# Designing a minibinder against a BadM/Rrf2 regulator

A phenylalanine in the target's N-terminal loop is this site's landmark, touched by successive turns of the starting binder's second helix. The target is a BadM/Rrf2 family transcriptional regulator from Thermanaerovibrio acidaminovorans, and the binder has 89 residues.

Target sequence: MGNVIRFSEATSIALHACLLLSAPGAGRMTSGELASRIGASEAHLSKVVQHLTRAGILRSKSGPGGGVELAADPSRLKLLDVYEAMEGKSSKGGCPLGKGLCPFGGRCLFGGLMGRVEDQVLDFLARTTLGDFWKGERQFVD

Starting binder: SSELDEAIELLRNLLEALESLDLSYPIQRRYFRDFHGMYRFIGFMAANRAIRNNPDDREKIREIRRLARRLRRRFREKWDEVEEIEANQ

Structure prediction before any mutation:
Amino acid sequence: MGNVIRFSEATSIALHACLLLSAPGAGRMTSGELASRIGASEAHLSKVVQHLTRAGILRSKSGPGGGVELAADPSRLKLLDVYEAMEGKSSKGGCPLGKGLCPFGGRCLFGGLMGRVEDQVLDFLARTTLGDFWKGERQFVD
Amino acid sequence: SSELDEAIELLRNLLEALESLDLSYPIQRRYFRDFHGMYRFIGFMAANRAIRNNPDDREKIREIRRLARRLRRRFREKWDEVEEIEANQ
């Protein structure tokens, strides 16, 4: 049951690629160039690009000068759009510890902590566009 | 409710959630691996935006940076633990 938010490596690669492509002046980049900057295999990035292209988030152009670019203005693309393209519609609830939904009893040992984290993550994804964070790196806070 | 306070709360909750996982359980190891994306793209993006928009509160900025460093270090340490557990299965 999809009771816990998923945040796979493929989703992390997808977000990183979209952030790189959203940088001012970024334009179009090849899959090889994106893979190199992200630190992912070109095969894995290519599969992620295919998913994002099917979802209408990316667009690719073949031939000389070709590559991958955002399909829309970064100020219009929410992080949630990228997330849902990779993971499907987001859902809340359930215990991430594999125990299913807490039955009657009122108190979770985590005190609802995992649910609060998931709510914060989903709210951030829904409120934030790619244009909001134009510096894309694996370690943003350093 | 400042944006810096929200970023601090998120990073603290991510760190507490990370520390609460029992990595002996396969389902919790799966959830742990998803933490990389959560703290990298959500926690740190929220933190960087908060700092960019509120550059003058040096005390809260230092706390955000402390939490981010600790979260990165603790995640890395637990990743090594998970790899060892799964290599022995």

That landmark is target Phe7, which meets binder Asp34, Met38, Phe41 and Ile42. Binder helix 1 lies along target Leu113 to Gln120. All structures and binding changes here are computed, with no measurement to confirm them. Substitutions are always in the binder, and each mutant is compared with the reference, the best design up to that point.

## Helix 2 and its hydrophobic surroundings

With Ser20 to Gly and Met45 to Phe, predicted affinity increases. Position 20 makes no lasting contact either way. Phe45 keeps the methionine's target partners, Leu19, Leu79, Phe124 and Phe133, and adds Thr128. A rigid ring plausibly fills this greasy pocket better, though the pose also shifts and neither substitution is tested alone. This mutant becomes the reference.

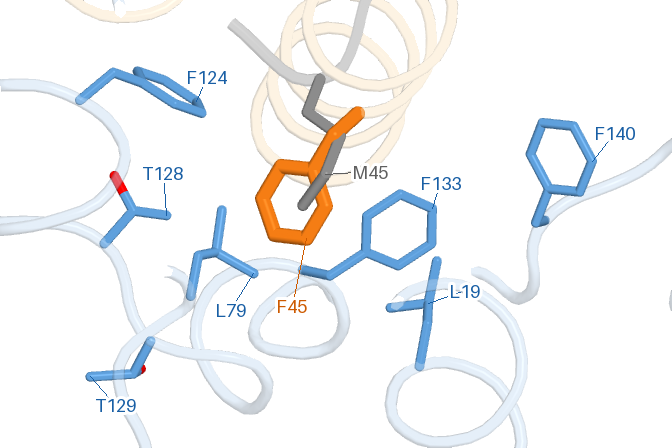
Met45 to Phe, with the old side chain gray, the new one orange and target residues blue, including Leu19, Leu79, Phe124 and Phe133. Each close-up shows one of several predicted models, with close polar atoms joined by dashes; the description keeps to bonds found in a majority of the models.

Tyr39 to Phe with Phe44 to Tyr is predicted to be deleterious. Position 39 loses target Val117, while position 44 keeps target Phe133 but loses Leu19. Either loss of hydrophobic contact could explain the drop, and the reference stays.

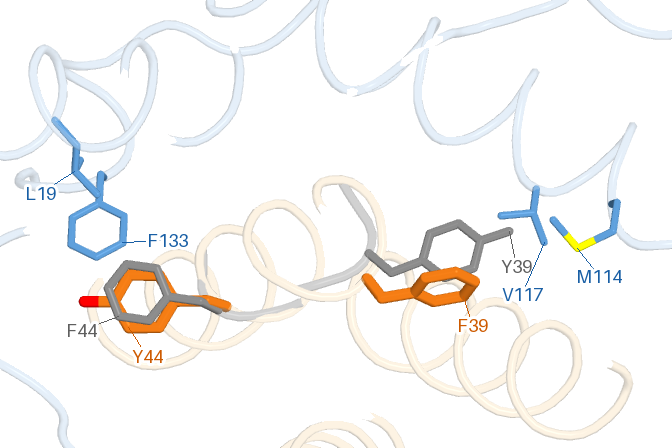
Phe44 to Tyr and Tyr39 to Phe, with target Leu19, Val117 and Phe133.

For Ala17 to Pro, Ile27 to Leu and Tyr39 to Glu, the predicted effect is strongly negative. No reliable complex emerges. The original residues touch target Leu113 and Met114, Leu97, and Val117, respectively. Proline disrupting helix 1 is one suspect, and a charge beside the valine is another.

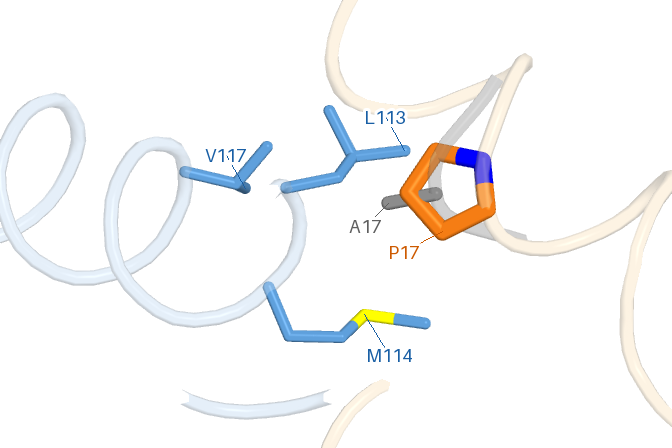
Ala17 to Pro, overlaid on the reference pose, with target Leu113, Met114 and Val117.

Phe45 to Trp plus Asn48 to Arg is expected to hurt badly. Trp45 hydrogen bonds to target His16 and reaches Trp134, but gives up Leu79, Phe124 and Thr128, suggesting that the indole is too bulky for the phenyl ring's seat. Arg48 loses the asparagine's contact with target Phe133.

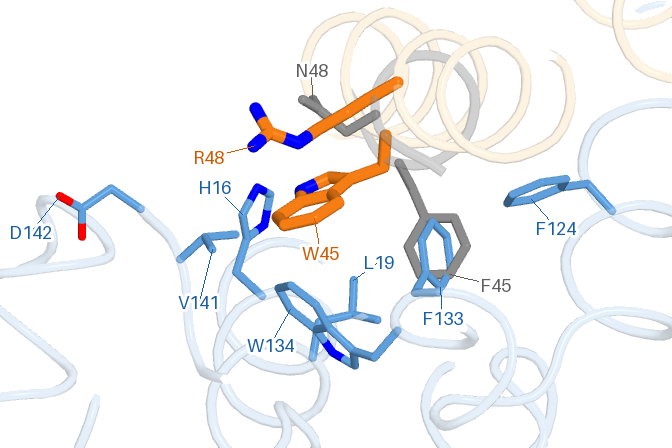
Phe45 to Trp and Asn48 to Arg, with target His16, Leu19, Phe124, Phe133 and Trp134.

Predicted affinity decreases sharply with Phe35 to Gln and Ile42 to Asn. The binding mode becomes uncertain. In the reference, Phe35 lies against target Val4, Ile5 and Arg6, and Ile42 against target Phe124 and Leu125. Polar amides are probably poor covers for these largely nonpolar surfaces.

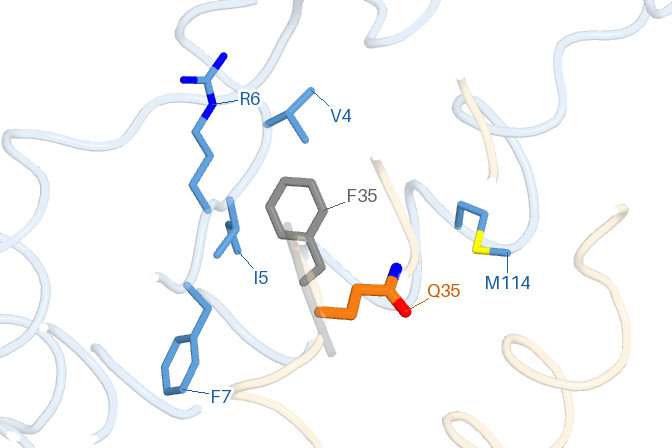
Phe35 to Gln, superimposed on the reference pose, with target Val4, Ile5, Arg6 and Phe7.

## Around target Leu19 and Phe133

Asn13 to Ser, Asp34 to Asn and Phe44 to Trp are together predicted to be beneficial. Ser13 preserves the hydrogen bond to target Gln120, whereas Asn34 loses a backbone hydrogen bond to target Phe7. Trp44 keeps target Leu19 and Phe133 and extends to Phe140. Its broader ring is a plausible source of the gain, although it is not isolated. All three carry forward into the new reference.

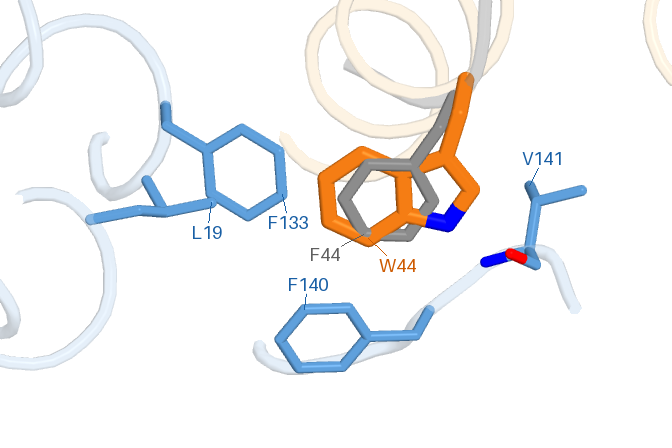
Phe44 to Trp, with target Leu19, Phe133 and Phe140.

The combination of Ile27 to Gln, Phe45 to Ala and Asn48 to Glu is predicted to be very harmful. Ala45 retains only target Phe124 and Phe133, probably leaving the pocket underfilled. Gln27 merely grazes target Leu97, and Glu48 loses a hydrogen bond to the backbone of target Val141.

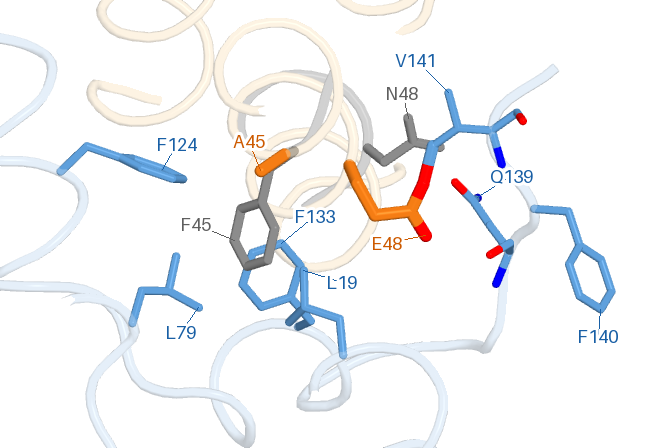
Phe45 to Ala and Asn48 to Glu, with target Leu19, Leu79, Phe124, Phe133 and Val141.

Leu14 to Phe with Trp44 to Lys has a negative predicted effect. Phe14 sits more firmly on target Val117 and Val121, but Lys44 leaves target Leu19, Phe133 and Phe140. Losing the ring from that hydrophobic patch seems to outweigh any gain on helix 1.

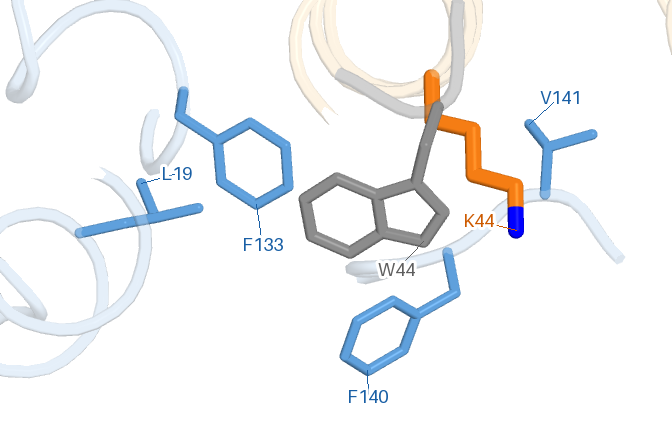
Trp44 to Lys, with target Leu19, Phe133, Phe140 and Val141.

## The loop after helix 2 and the flanking contacts

Ser13 to Leu, Ile42 to Trp and Arg52 to Tyr cause a large decrease in predicted affinity. Leu13 gains packing around target Leu113 and Val117 but cannot hydrogen bond to Gln120. Trp42 loses target Leu125. Tyr52 lacks the arginine's hydrogen bonds to the backbone of target Phe133 and Gly136, which may matter more than relieving the repulsion from target Arg138.

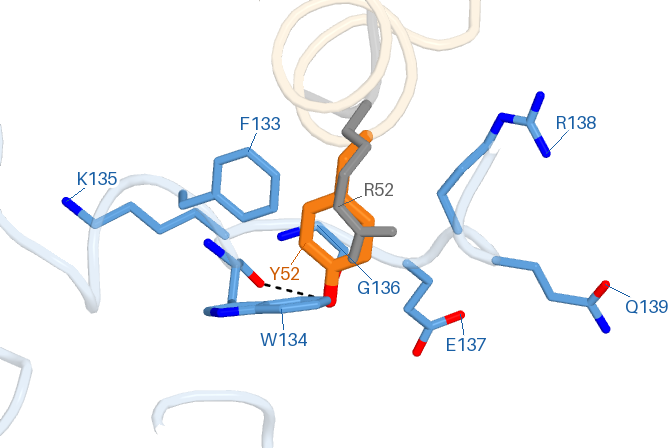
Arg52 to Tyr, with target Phe133, Trp134, Gly136, Glu137 and Arg138.

A mutant carrying Ile27 to Leu, Ala46 to Tyr and Pro55 to Arg is predicted to be highly deleterious. Its placement is unreliable, so only the old contacts offer clues: Ile27 touches target Leu97, Ala46 touches target Phe124, and Pro55 has no regular partner. Tyrosine may crowd Phe124, but Leu27 also appears in an earlier mutant without a dependable pose.

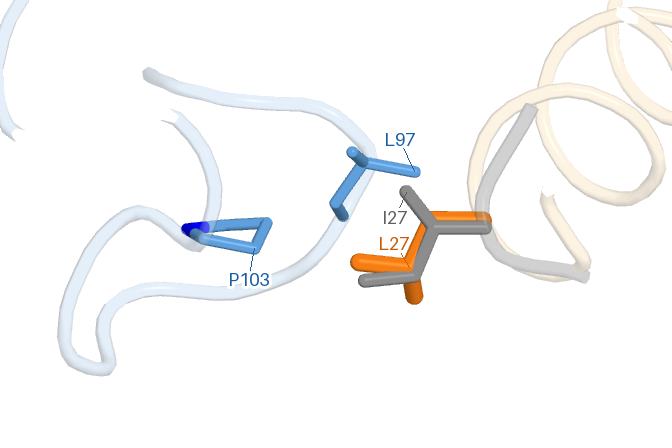
Ile27 to Leu, with target Leu97 and Pro103.

Leu21 to Phe, Phe35 to Asp and Gly37 to Val are expected to hurt. Val37 gains packing against target Phe7 and Ser12, but Phe21 loses target Met114. Position 35 only brushes target Ile5 before and after, though a carboxylate may be unwelcome beside that nonpolar side chain.

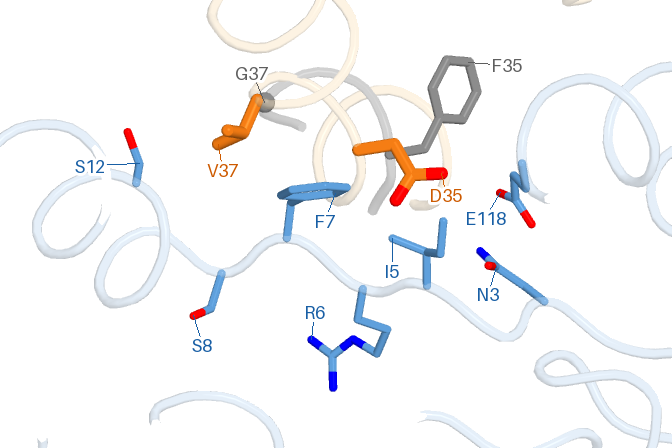
Gly37 to Val and Phe35 to Asp, with target Ile5, Phe7 and Ser12.

The predicted effect of Glu16 to Arg, Ala17 to Gly and Arg52 to Tyr is strongly negative. Position 16 loosens from target Leu113, and position 17 from target Met114 and Val117; glycine may also destabilize the helix. Tyr52 again lacks the backbone hydrogen bonds, this time touching only target Arg138.

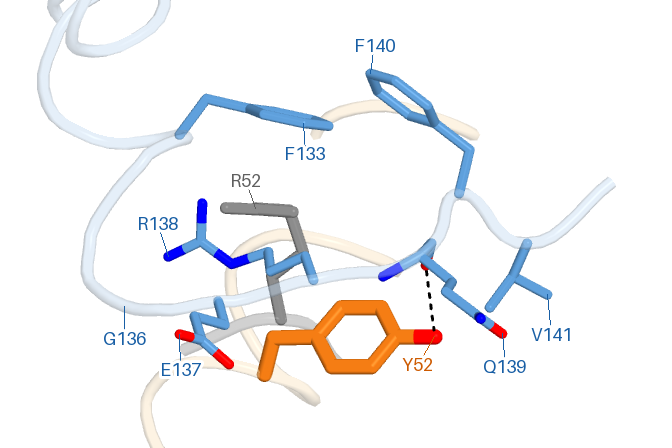
Arg52 to Tyr, with target Phe133, Gly136 and Arg138.

## The binding faces of helices 1 and 2

Ala7 to Phe together with Tyr31 to Asp is predicted to be helpful. The binder's new Phe7 reaches target Phe124, which the alanine does not. Position 31 trades packing on target Pro96 and Met114, and a hydrogen bond to Glu118, for contact with Val4 and a salt bridge to Arg107. The pose shifts, bringing binder Leu10 onto target Gln120 and Val121. Either the added ring or the charge pair could be responsible, and both join the reference.

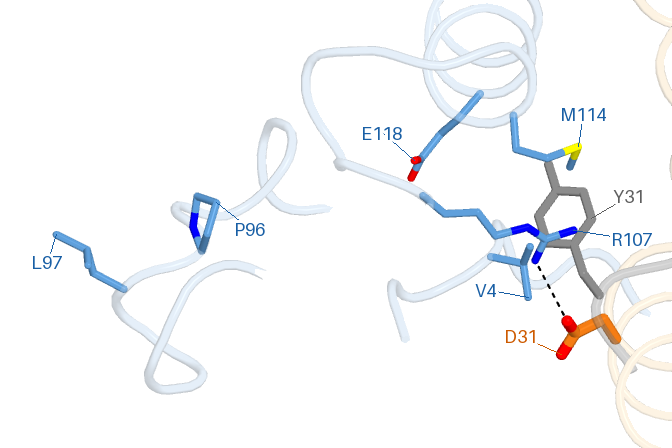
Tyr31 to Asp, with target Val4, Pro96, Arg107, Met114 and Glu118.

With Leu14 to Met, Glu16 to Leu and Trp44 to Tyr, predicted affinity decreases steeply. In the current reference, Trp44 hydrogen bonds to target His16. Tyr44 still contacts target His16, Leu19 and Phe133 but lacks that bond, perhaps because its donor is placed differently. Leu16 loses target Leu113, and position 14 remains marginal.

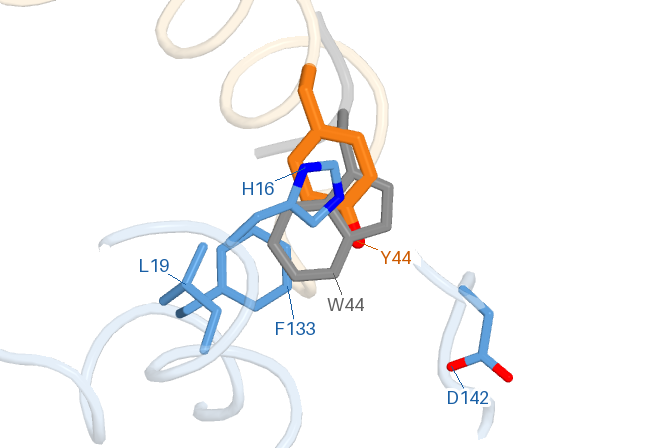
Trp44 to Tyr, with target His16, Leu19 and Phe133.

Ser13 to Gln, Leu14 to Gln and Arg62 to Ser are expected to hurt severely. No trustworthy pose is found. In the reference, Ser13 bonds to target Gln120, Leu14 skims target Val117 and Val121, and Arg62 has no lasting target contact. These sparse contacts do not explain so large a drop.

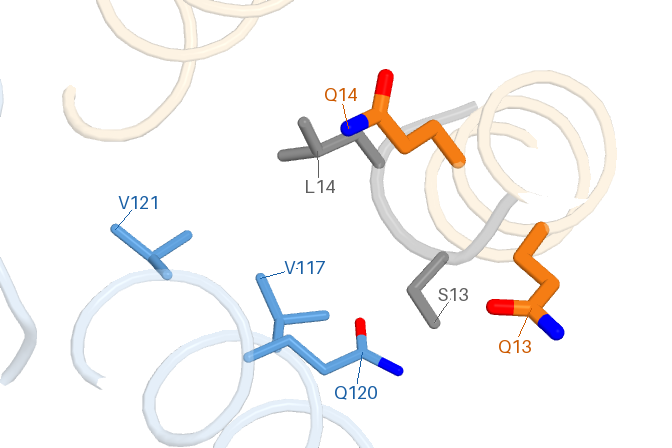
Ser13 to Gln and Leu14 to Gln, with target Val117, Gln120 and Val121.

Met38 to Phe with Phe41 to Trp is predicted to be strongly deleterious. Trp41 keeps target Phe7, Ser12, Leu15, Leu19 and Leu79 and even adds Phe124. However, Phe38 loses target Val117 and binder Ile42 loses target Val121, suggesting that the extra bulk disturbs the neighboring fit.

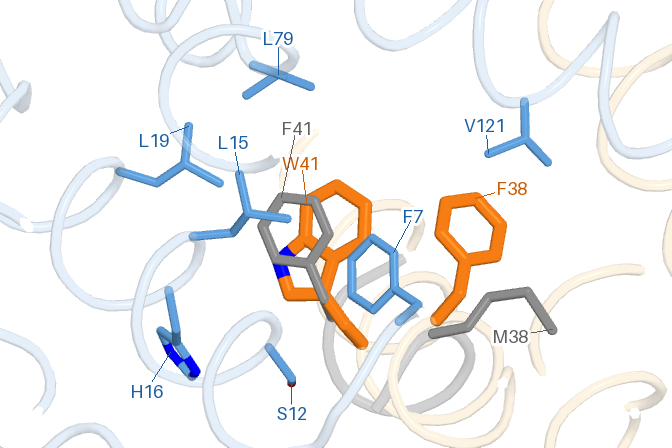
Phe41 to Trp and Met38 to Phe, with target Phe7, Leu15, Leu19, Leu79 and Val121.

Asp31 to Ile, Phe41 to Leu and Trp44 to Leu have a large negative predicted effect. The modelled complex is unreliable. Ile31 cannot pair with target Arg107, Leu44 cannot hydrogen bond to target His16, and both leucines offer less surface than the rings they replace. Any of these could contribute.

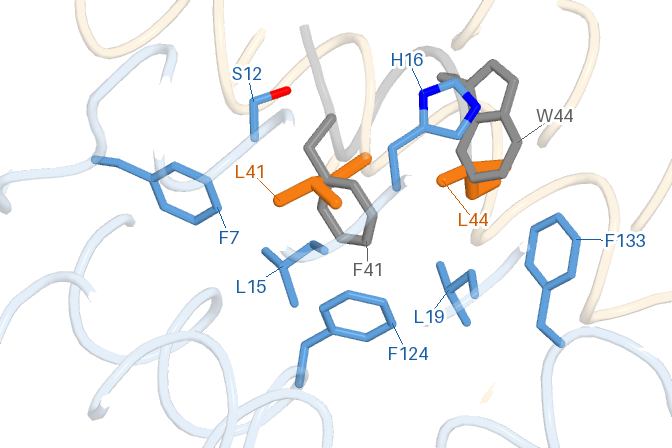
Phe41 to Leu and Trp44 to Leu, laid over the reference pose, with target Phe7, Leu15, His16, Leu19 and Phe133.

## The whole interface

The best design is the reference established by Ala7 to Phe and Tyr31 to Asp. It also carries Asn13 to Ser, Ser20 to Gly, Asp34 to Asn, Phe44 to Trp and Met45 to Phe. Its interface is confidently modelled, and its predicted binding is far better than the starting design's.

Final binder: SSELDEFIELLRSLLEALEGLDLSYPIQRRDFRNFHGMYRFIGWFAANRAIRNNPDDREKIREIRRLARRLRRRFREKWDEVEEIEANQ

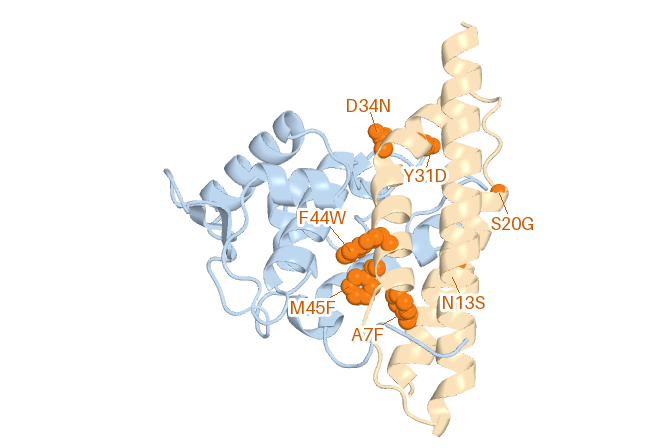
The final complex, with the target pale blue, the binder pale orange and side chains that differ from the start as orange spheres.

The predictions favor a closely fitted aromatic cluster on binder helix 2: Phe41 against target Phe7, Leu15 and Leu19, Trp44 beside target His16 and Phe133, and Phe45 between target Leu79, Phe124 and Phe133. Nonpolar Phe35, Met38 and Ile42 support it. On helix 1, the favored design sets binder Phe7 and Leu10 against target Phe124 and keeps Ala17 small. Its polar partners include Ser13 for target Gln120 and Asp31 for target Arg107.

Because substitutions come in groups, these preferences remain inferences. The predictions argue against tryptophan at 41, 42 or 45, alanine at 45, smaller or charged replacements for Trp44, polar residues at 35 or 42, proline or glycine at 17, and tyrosine at 52.